# Antibody variants against a PPOX class oxidoreductase

The target is a PPOX class F420-dependent oxidoreductase from Chloroflexota. The site is largely helical, bordered by loops and strands.

Target sequence: MANTSAFAALEAHQYINLATFRKTGAAVPTPVWFALEGDCLYILTIHDSGKVKRIRNNPQVTMVPSDSRGSELAGTPTLSGNATIVPFDKQGPGHRALRAKYGWMYSAFGLIWQVRRLTPVIIEVRP

Starting antibody Fv: VH: QVQLVQSGAEVKKPGSSVKVSCKASGYTFDDHAISWVRQAPGQGLEWIGGILPSPDLTNYNAKFQGRVTITVDKSTTTAYMELSSLRSEDTAVYFCAREIHPGKSQSLDVWGQGTTVTVSS VL: DIQMTQSPSSLSASVGDRVTITCKASQSISILLAWYQQKPGKAPKFLIYAASNLHSGVPDRFSGSGSGTDFTLTISSLQPEDFATYFCQQTYGAEYTFGQGTKLEIK

A model of the two together, with the target as the first chain:
């Protein structure tokens, strides 16, 4: 089934630069893994991360395909969305989509964070 | 075209180590994980572990944890699998294989030719 | 870990036959299952991803189906070049596992 999501242009890429914004309006881009499910885009991150703090203050985000170091891919559009922080849920669409896309690499991050006692959360991005 | 070319056959004594190389070409090395899979004579396939070259993330089959190390050299686009404390039951053909792009169920789309490792006294 | 059990372990069939090979997972793996073909002395060849999607260049006589725990590979009209061993693989778990294989012999 073809993905008709507003974020469909991102689907084939491994990384996006997720830009979150300081109170000043300054953009802070970070390269992240992401997966699509339905109309939403999902990102796994740590509860205490700077991007989570910034999203709680300003839910507007932008996304551009990138490599793992955040170098943006030429000729690709910048997409915008509204981000919400949701609890990590093994039964949820974010976990399901990320696990399907990244397989053991996703599971390995989860295990490392569990061992380090870091609390995962999901960023849910809507158009 | 996408190729994985492995190092040659090895004959080893029990208790020693083996390091198999897997030279990748024809694609962006950092974009795909590489898995290692072995096949003992007359047996099925057994996943050993895998590595994503950036950010250098590894995962191992628990059976091999503590005896296996998988690494990459990004400058030569080469993956390595080192298995230590070899036993006769480690005699097998060892394959490297590339994981396809995300969204294709992490399938192994391109395989190396295989490296025969024989462990005998 | 997730165990994958294939049935049958081996079979003989004639050219033109319809052949079905099954693969059962010890727990639900959704559709995260691949099929491979391996000929003697060769590396496995990728056939099907996500239970039912044919890889580019795989003949239309191959098809896959299933979800959850029960999966099938079907060859609708067996050809001489289909003599091989077939493996299923799950990619749902943290550690990949393969079925034990099904050896298909052409009579």
């Amino acid at each position: 089934m073809a993905n008709t999501s507003a974020f469909a242009a991102l689907e084939a890429h491994q990384y996006i630069n997720l830009a979150t914004f300081r109170k000043t309006g300054a953009a802070v881009p970070t390269p992240v893994w992401f997966a699509l499910e339905g109309d939403c885009l999902y990102i796994l991150t740590i509860h205490d991360s700077g991007k989570v703090k910034r999203i709680r203050n300003n839910p507007q985000v932008t996304m551009v395909p990138s490599d793992s170091r955040g170098s943006e891919l030429a000729g690709t559009p910048t997409l915008s969305g509204n981000a919400t922080i949701v609890p990590f849920d093994k039964q949820g669409p974010g976990h399901r989509a990320l696990r399907a896309k990244y397989g053991w690499m996703y599971s390995a991050f989860g295990l490392i964070w569990q061992v380090r006692r870091l609390t995962p959360v999901i960023i849910e991005v809507r158009p | 075209q996408v190729q994985l070319v492995q190092s040659g056959a090895e004959v080893k004594k029990p208790g020693s180590s083996v390091k198999v190389s897997c030279k990748a070409s024809g694609y962006t090395f950092d974009d795909h994980a590489i898995s290692w899979v072995r096949q003992a004579p007359g047996q099925g396939l057994e996943w050993i572990g895998g590595i994503l070259p950036s950010p250098d993330l590894t995962n191992y089959n628990a059976k091999f944890q503590g005896r296996v190390t998988i690494t990459v050299d990004k400058s030569t686009t080469t993956a390595y699998m080192e298995l230590s404390s070899l036993r006769s039951e480690d005699t097998a053909v060892y394959f490297c294989a590339r994981e396809i792009h995300p969204g294709k169920s992490q399938s192994l789309d391109v395989w190396g030719q295989g490296t025969t490792v024989t462990v005998s006294s | 870990d997730i165990q994958m059990t294939q049935s049958p372990s081996s079979l003989s069939a004639s050219v033109g036959d319809r052949v079905t090979i099954t693969c059962k997972a010890s727990q639900s793996i959704s559709i995260l299952l691949a099929w491979y073909q391996q000929k003697p002395g060769k590396a496995p060849k990728f056939l099907i991803y996500a239970a039912s999607n044919l890889h580019s260049g795989v003949p239309d006589r191959f098809s896959g189906s299933g979800s959850g725990t029960d999966f099938t590979l079907t060859i609708s009209s067996l050809q001489p070049e289909d003599f091989a061993t077939y493996f299923c693989q799950q990619t749902y778990g943290a550690e990949y596992t393969f079925g034990q294989g099904t050896k298909l012999e052409i009579k």

HC and LC mark the antibody's heavy and light chains, numbered sequentially along each chain. Residues without a chain label belong to the target. All structures and outcomes here come from computation, not from measurement. Each mutant is built on the best design so far and compared with it.

## 1. HC P102I

What does isoleucine do in place of this CDR-H3 proline?

Prediction: The mutant ranks far better and is carried forward. HC P102 lay against Q14 and K101, whereas isoleucine meets A12. HC D31 gains packing with Y15 and D67, and HC H32 hydrogen-bonds to Q14, although HC Q106 loses its bond to the K101 backbone. Removing proline's constraint may let both loops settle differently.

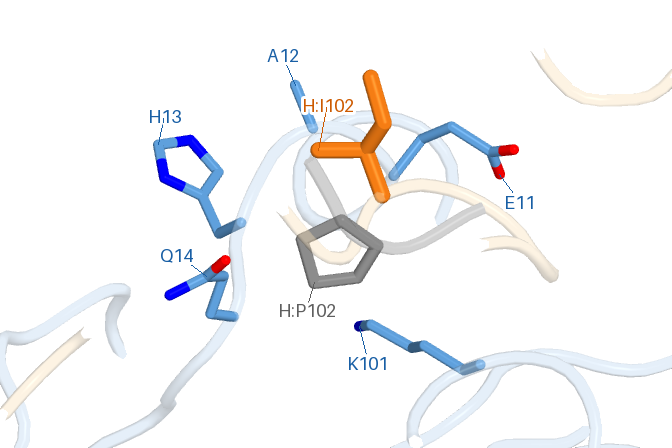
HC P102I near E11, A12, H13, Q14 and K101, with the old side chain gray, the new orange and target residues blue. In every panel, a dashed line is a polar contact in that particular model; the discussion ignores those that don't recur across predictions.

## 2. HC I102W

How does tryptophan fare at the same position?

Prediction: It scores far below isoleucine, which stays. Tryptophan only grazes A12, and losses elsewhere include the HC H101 backbone bond to Q14. The broad ring probably fits poorly against this target loop.

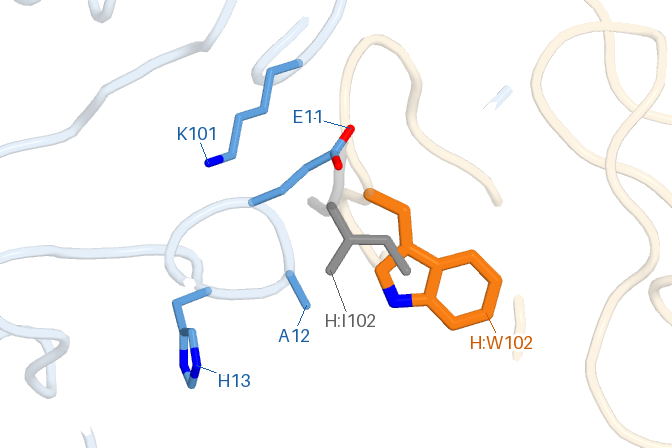
HC I102W near E11, A12, H13 and K101.

## 3. HC G103V/S105G

What if CDR-H3 loses one glycine and gains another?

Prediction: Predicted affinity is far lower, so neither replacement stays. HC V103 rests against E11 but loses glycine's backbone hydrogen bond there. HC G105 bonds to the A100 backbone, which serine did not. Branched valine may distort the loop, though neither replacement is isolated.

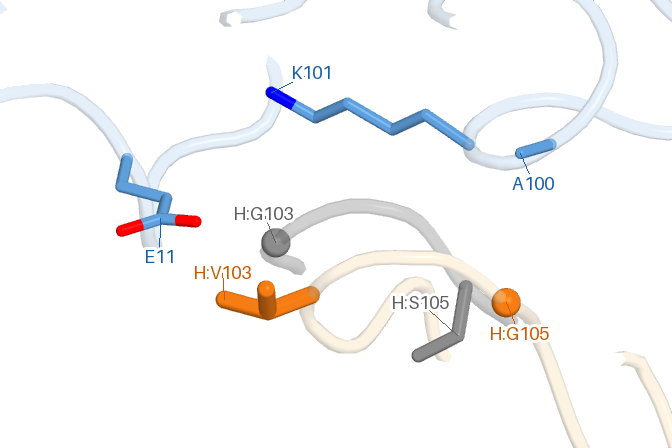
HC G103V/S105G near E11, A100 and K101.

## 4. HC D30E

Does a longer acid in CDR-H1 matter?

Prediction: The mutant ranks about the same, and aspartate stays. Either acid forms a salt bridge with R69, suggesting some tolerance for length.

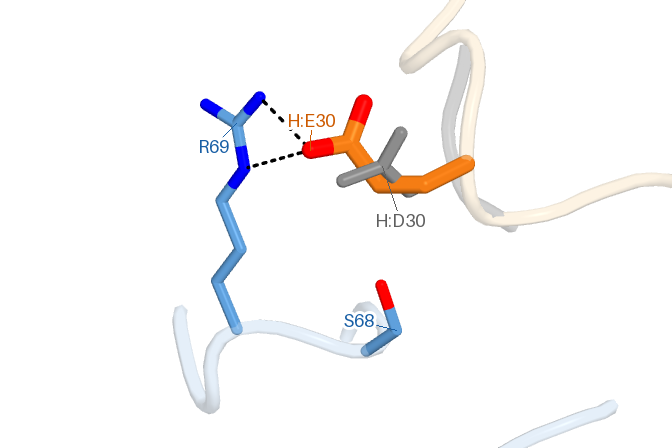
HC D30E beside S68 and R69.

## 5. HC D30N

What about removing that charge?

Prediction: Predicted affinity is essentially unchanged, and aspartate again stays. Asparagine gives up the R69 salt bridge and only brushes Y15 and S68, so the bridge seems to add little.

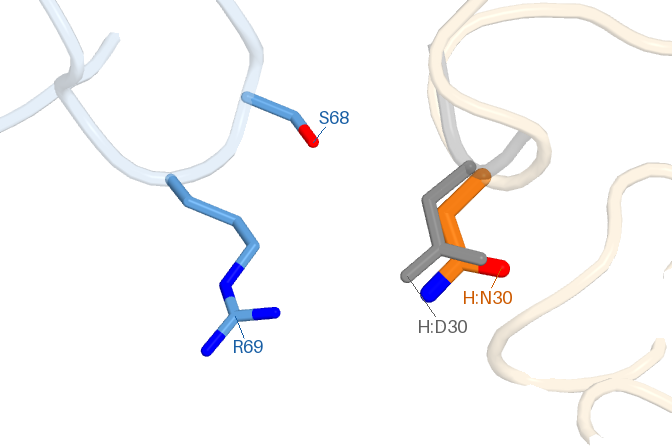
HC D30N beside S68 and R69.

## 6. LC Y92H

How does a smaller ring fare in CDR-L3?

Prediction: Histidine scores about level with tyrosine and is not kept. The backbone hydrogen bond to R99 fades to slight contact, apparently at little cost.

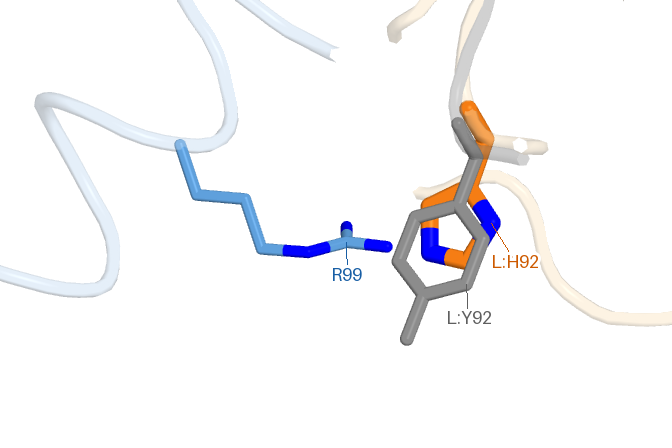
LC Y92H beside R99.

## 7. HC K104M / LC Y96F

What follows from removing a CDR-H3 charge and a CDR-L3 hydroxyl?

Prediction: The pair is predicted to bind worse and is dropped. Neutral methionine loses lysine's salt bridge with E37 and only skims L36, A100 and K101. Phenylalanine loses tyrosine's packing against W104. Either loss could be responsible.

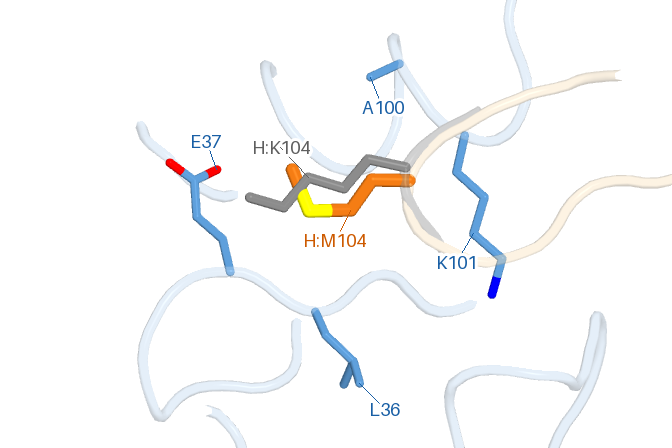
HC K104M near L36, E37, A100 and K101.

## 8. HC T58R

Does arginine at this CDR-H2 position make a difference?

Prediction: The ranking hardly moves, so threonine stays. Both residues have only marginal contact with W104, and the added charge finds no partner. HC L52 loses its packing against F109 without evident penalty.

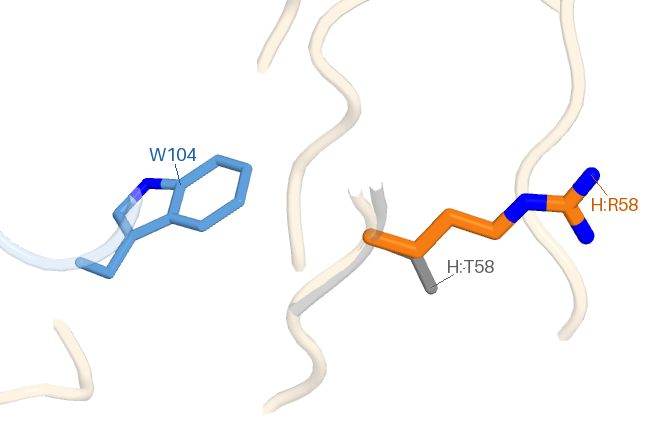
HC T58R beside W104.

## 9. HC E99F/S105V

What if two polar CDR-H3 residues become hydrophobic?

Prediction: By the model, this mutant is less likely to bind, and it is set aside. Phenylalanine cannot keep glutamate's hydrogen bond to W104, while valine, like serine, hardly reaches A100 and K101. HC L57 also shifts from W104 to I112. Looser contact around W104 may outweigh gains elsewhere.

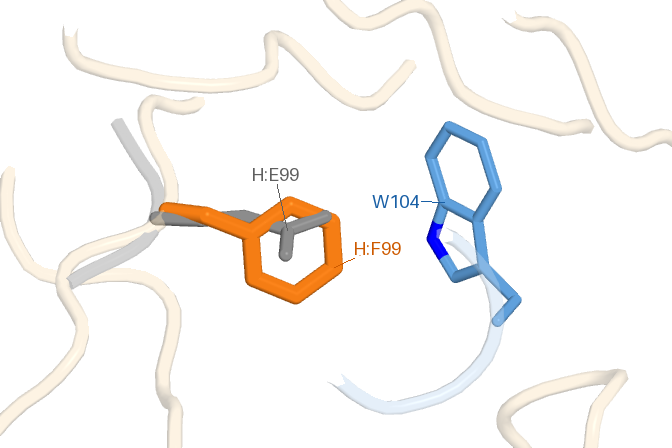
HC E99F beside W104.

## 10. HC I100F/G103I

How does CDR-H3 respond to added bulk?

Prediction: The mutant ranks far worse and is discarded. HC position 100 remains in faint contact with Q14, while isoleucine at HC 103 trades the backbone bond with E11 for packing. This echoes mutant 3 and suggests that glycine matters, although both mutants carry a second replacement.

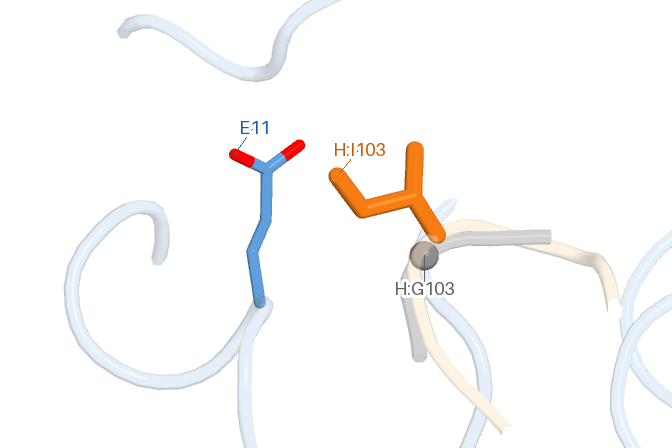
HC G103I beside E11.

## 11. HC A33L/L57Y

What do larger side chains do in CDR-H1 and CDR-H2?

Prediction: They score far below the best design so far, and neither stays. HC L33 packs against W104 and M105, which alanine scarcely reached, and HC Y57 exchanges F109 for I112. However, hydrogen bonds from HC E99 to W104 and from HC H101 to the K101 backbone disappear. The bulk may push these polar partners apart.

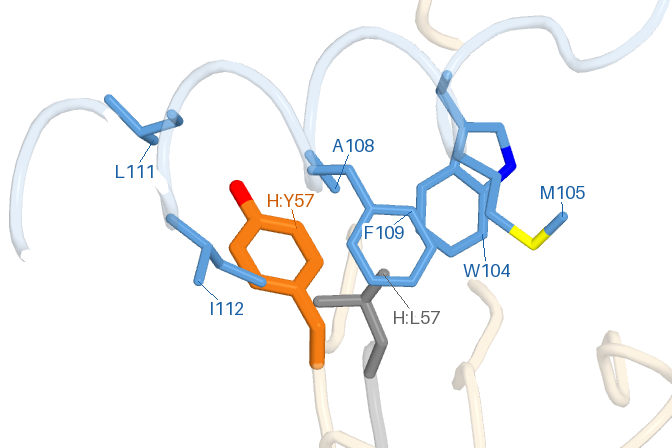
HC L57Y near W104, M105, A108, F109 and I112.

## 12. HC Q106A

What happens when this CDR-H3 glutamine shrinks to alanine?

Prediction: Predicted affinity is higher, and alanine is carried forward. Glutamine only skimmed A100 through G103, and alanine still grazes A100 and K101. Elsewhere, HC L57 gains packing against M105. Trimming a flexible, underused side chain may help the antibody settle, though the local contacts offer no clear explanation.

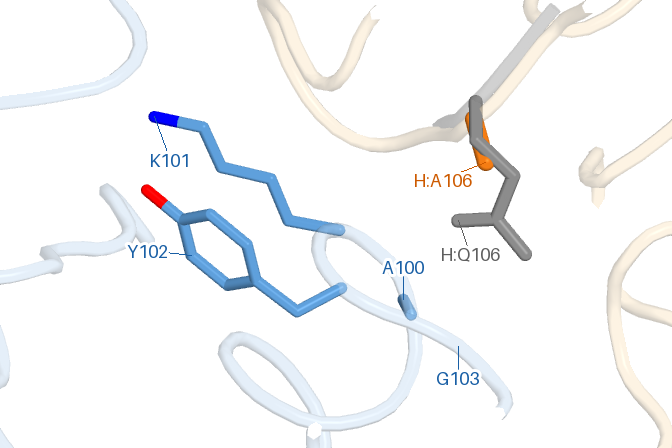
HC Q106A near A100, K101, Y102 and G103.

## 13. HC I100R/A106S

What if CDR-H3 becomes more polar?

Prediction: The mutant ranks about level and is not adopted. Arginine keeps isoleucine's slight contact with Q14, and serine keeps alanine's with A100 and K101. Such loose contacts may explain the tolerance.

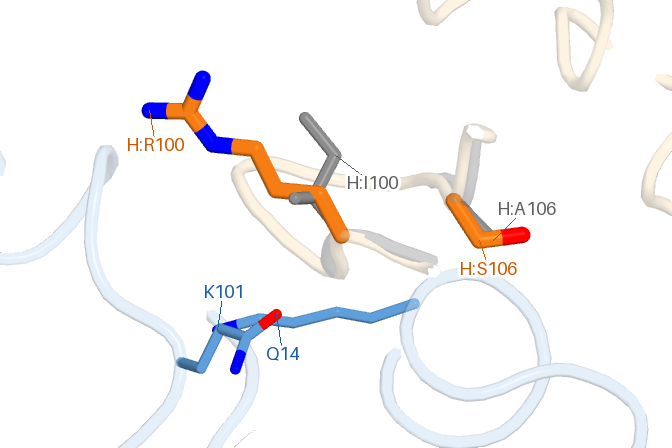
HC I100R/A106S near Q14 and K101.

## 14. HC A33Y/E99I

How do tyrosine in CDR-H1 and isoleucine in CDR-H3 fare together?

Prediction: They are predicted to bind far worse and are dropped. Previously, HC A33 brushed W104 and M105, and HC E99 hydrogen-bonded to W104. The mutant cannot be placed reliably on the target, so crowding and loss of that bond are only plausible causes.

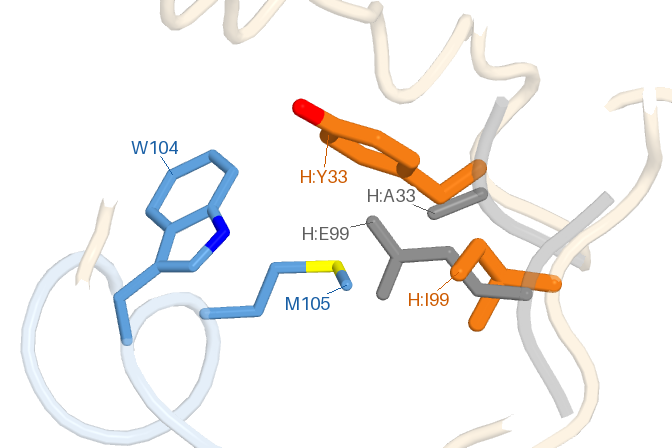
HC A33Y/E99I near W104 and M105.

## 15. HC K104M

What does this CDR-H3 replacement do alone?

Prediction: Methionine ranks far worse, so lysine stays. The E37 salt bridge gives way to glancing contacts with A100 and K101. HC D31 no longer sits close to the like-charged D67, but any relief seems insufficient. With the replacement isolated, the salt bridge looks important.

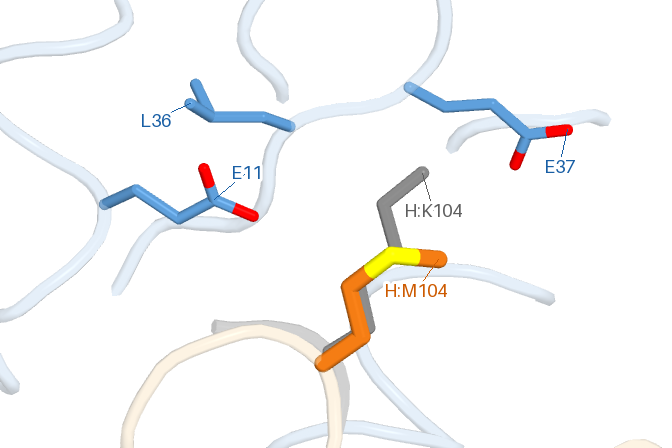
HC K104M near E11, L36 and E37.

## 16. LC S30Y/L32A

What if one CDR-L1 side chain grows while another shrinks?

Prediction: The pair scores above the best design so far and is kept. Serine had no stable contact, whereas tyrosine hydrogen-bonds to E37 and lies against R96 and A100. Alanine preserves leucine's packing with A100. CDR-L3 gains packing with A100 and G103, while HC L52 loses it with W33 and HC H101 with K101. Alanine may make room for tyrosine, but their contributions are not separated.

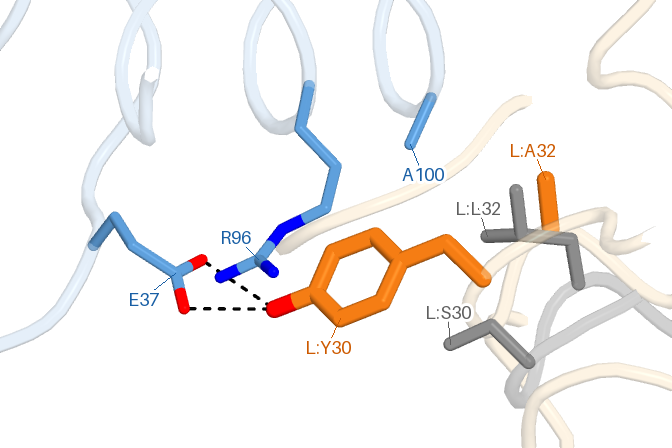
LC S30Y/L32A near E37, R96 and A100.

## The resulting design

Mutant 16 is the overall best, combining HC P102I/Q106A with LC S30Y/L32A. It ranks far better than the start, and its interface is modelled with confidence.

Final sequences: VH: QVQLVQSGAEVKKPGSSVKVSCKASGYTFDDHAISWVRQAPGQGLEWIGGILPSPDLTNYNAKFQGRVTITVDKSTTTAYMELSSLRSEDTAVYFCAREIHIGKSASLDVWGQGTTVTVSS VL: DIQMTQSPSSLSASVGDRVTITCKASQSIYIALAWYQQKPGKAPKFLIYAASNLHSGVPDRFSGSGSGTDFTLTISSLQPEDFATYFCQQTYGAEYTFGQGTKLEIK

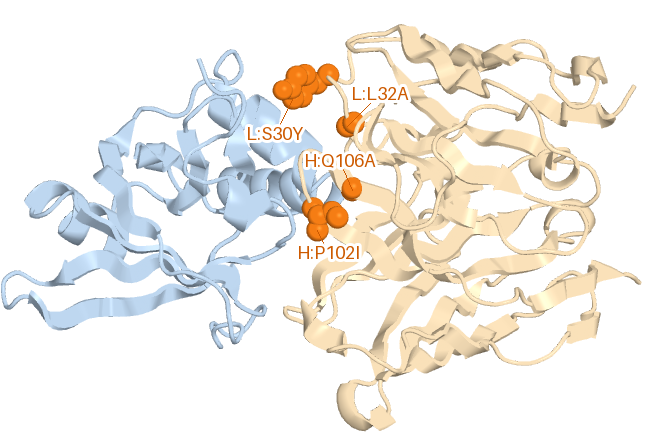
The whole final complex, with the target pale blue, the antibody pale orange and side chains that differ from the start as orange spheres.

## What this target wants

In CDR-H3, the predictions favor isoleucine over proline or tryptophan at HC 102, against A12 and H13, and positively charged lysine at HC 104, opposite E37. Paired replacements also suggest keeping HC G103 for its backbone bond to E11 and HC E99 for its hydrogen bond to W104. Small alanine is favored over glutamine at HC 106.

The hydrophobic helical patch of W104, M105, A108 and F109 is covered by HC W47, HC L52, HC P55, HC L57, HC N59 and LC Y96. Nearby, the predictions favor aromatic LC Y30 together with small LC A32 around A100.

HC 30, HC 58 and LC 92 tolerate the replacements tried, without gain. The predictions argue against neutralizing HC K104 and, less directly, against bulk at HC 33 or HC 103 and hydrophobic residues at HC 99. Added packing repeatedly fares poorly when the hydrogen bond to E11 or W104 is lost.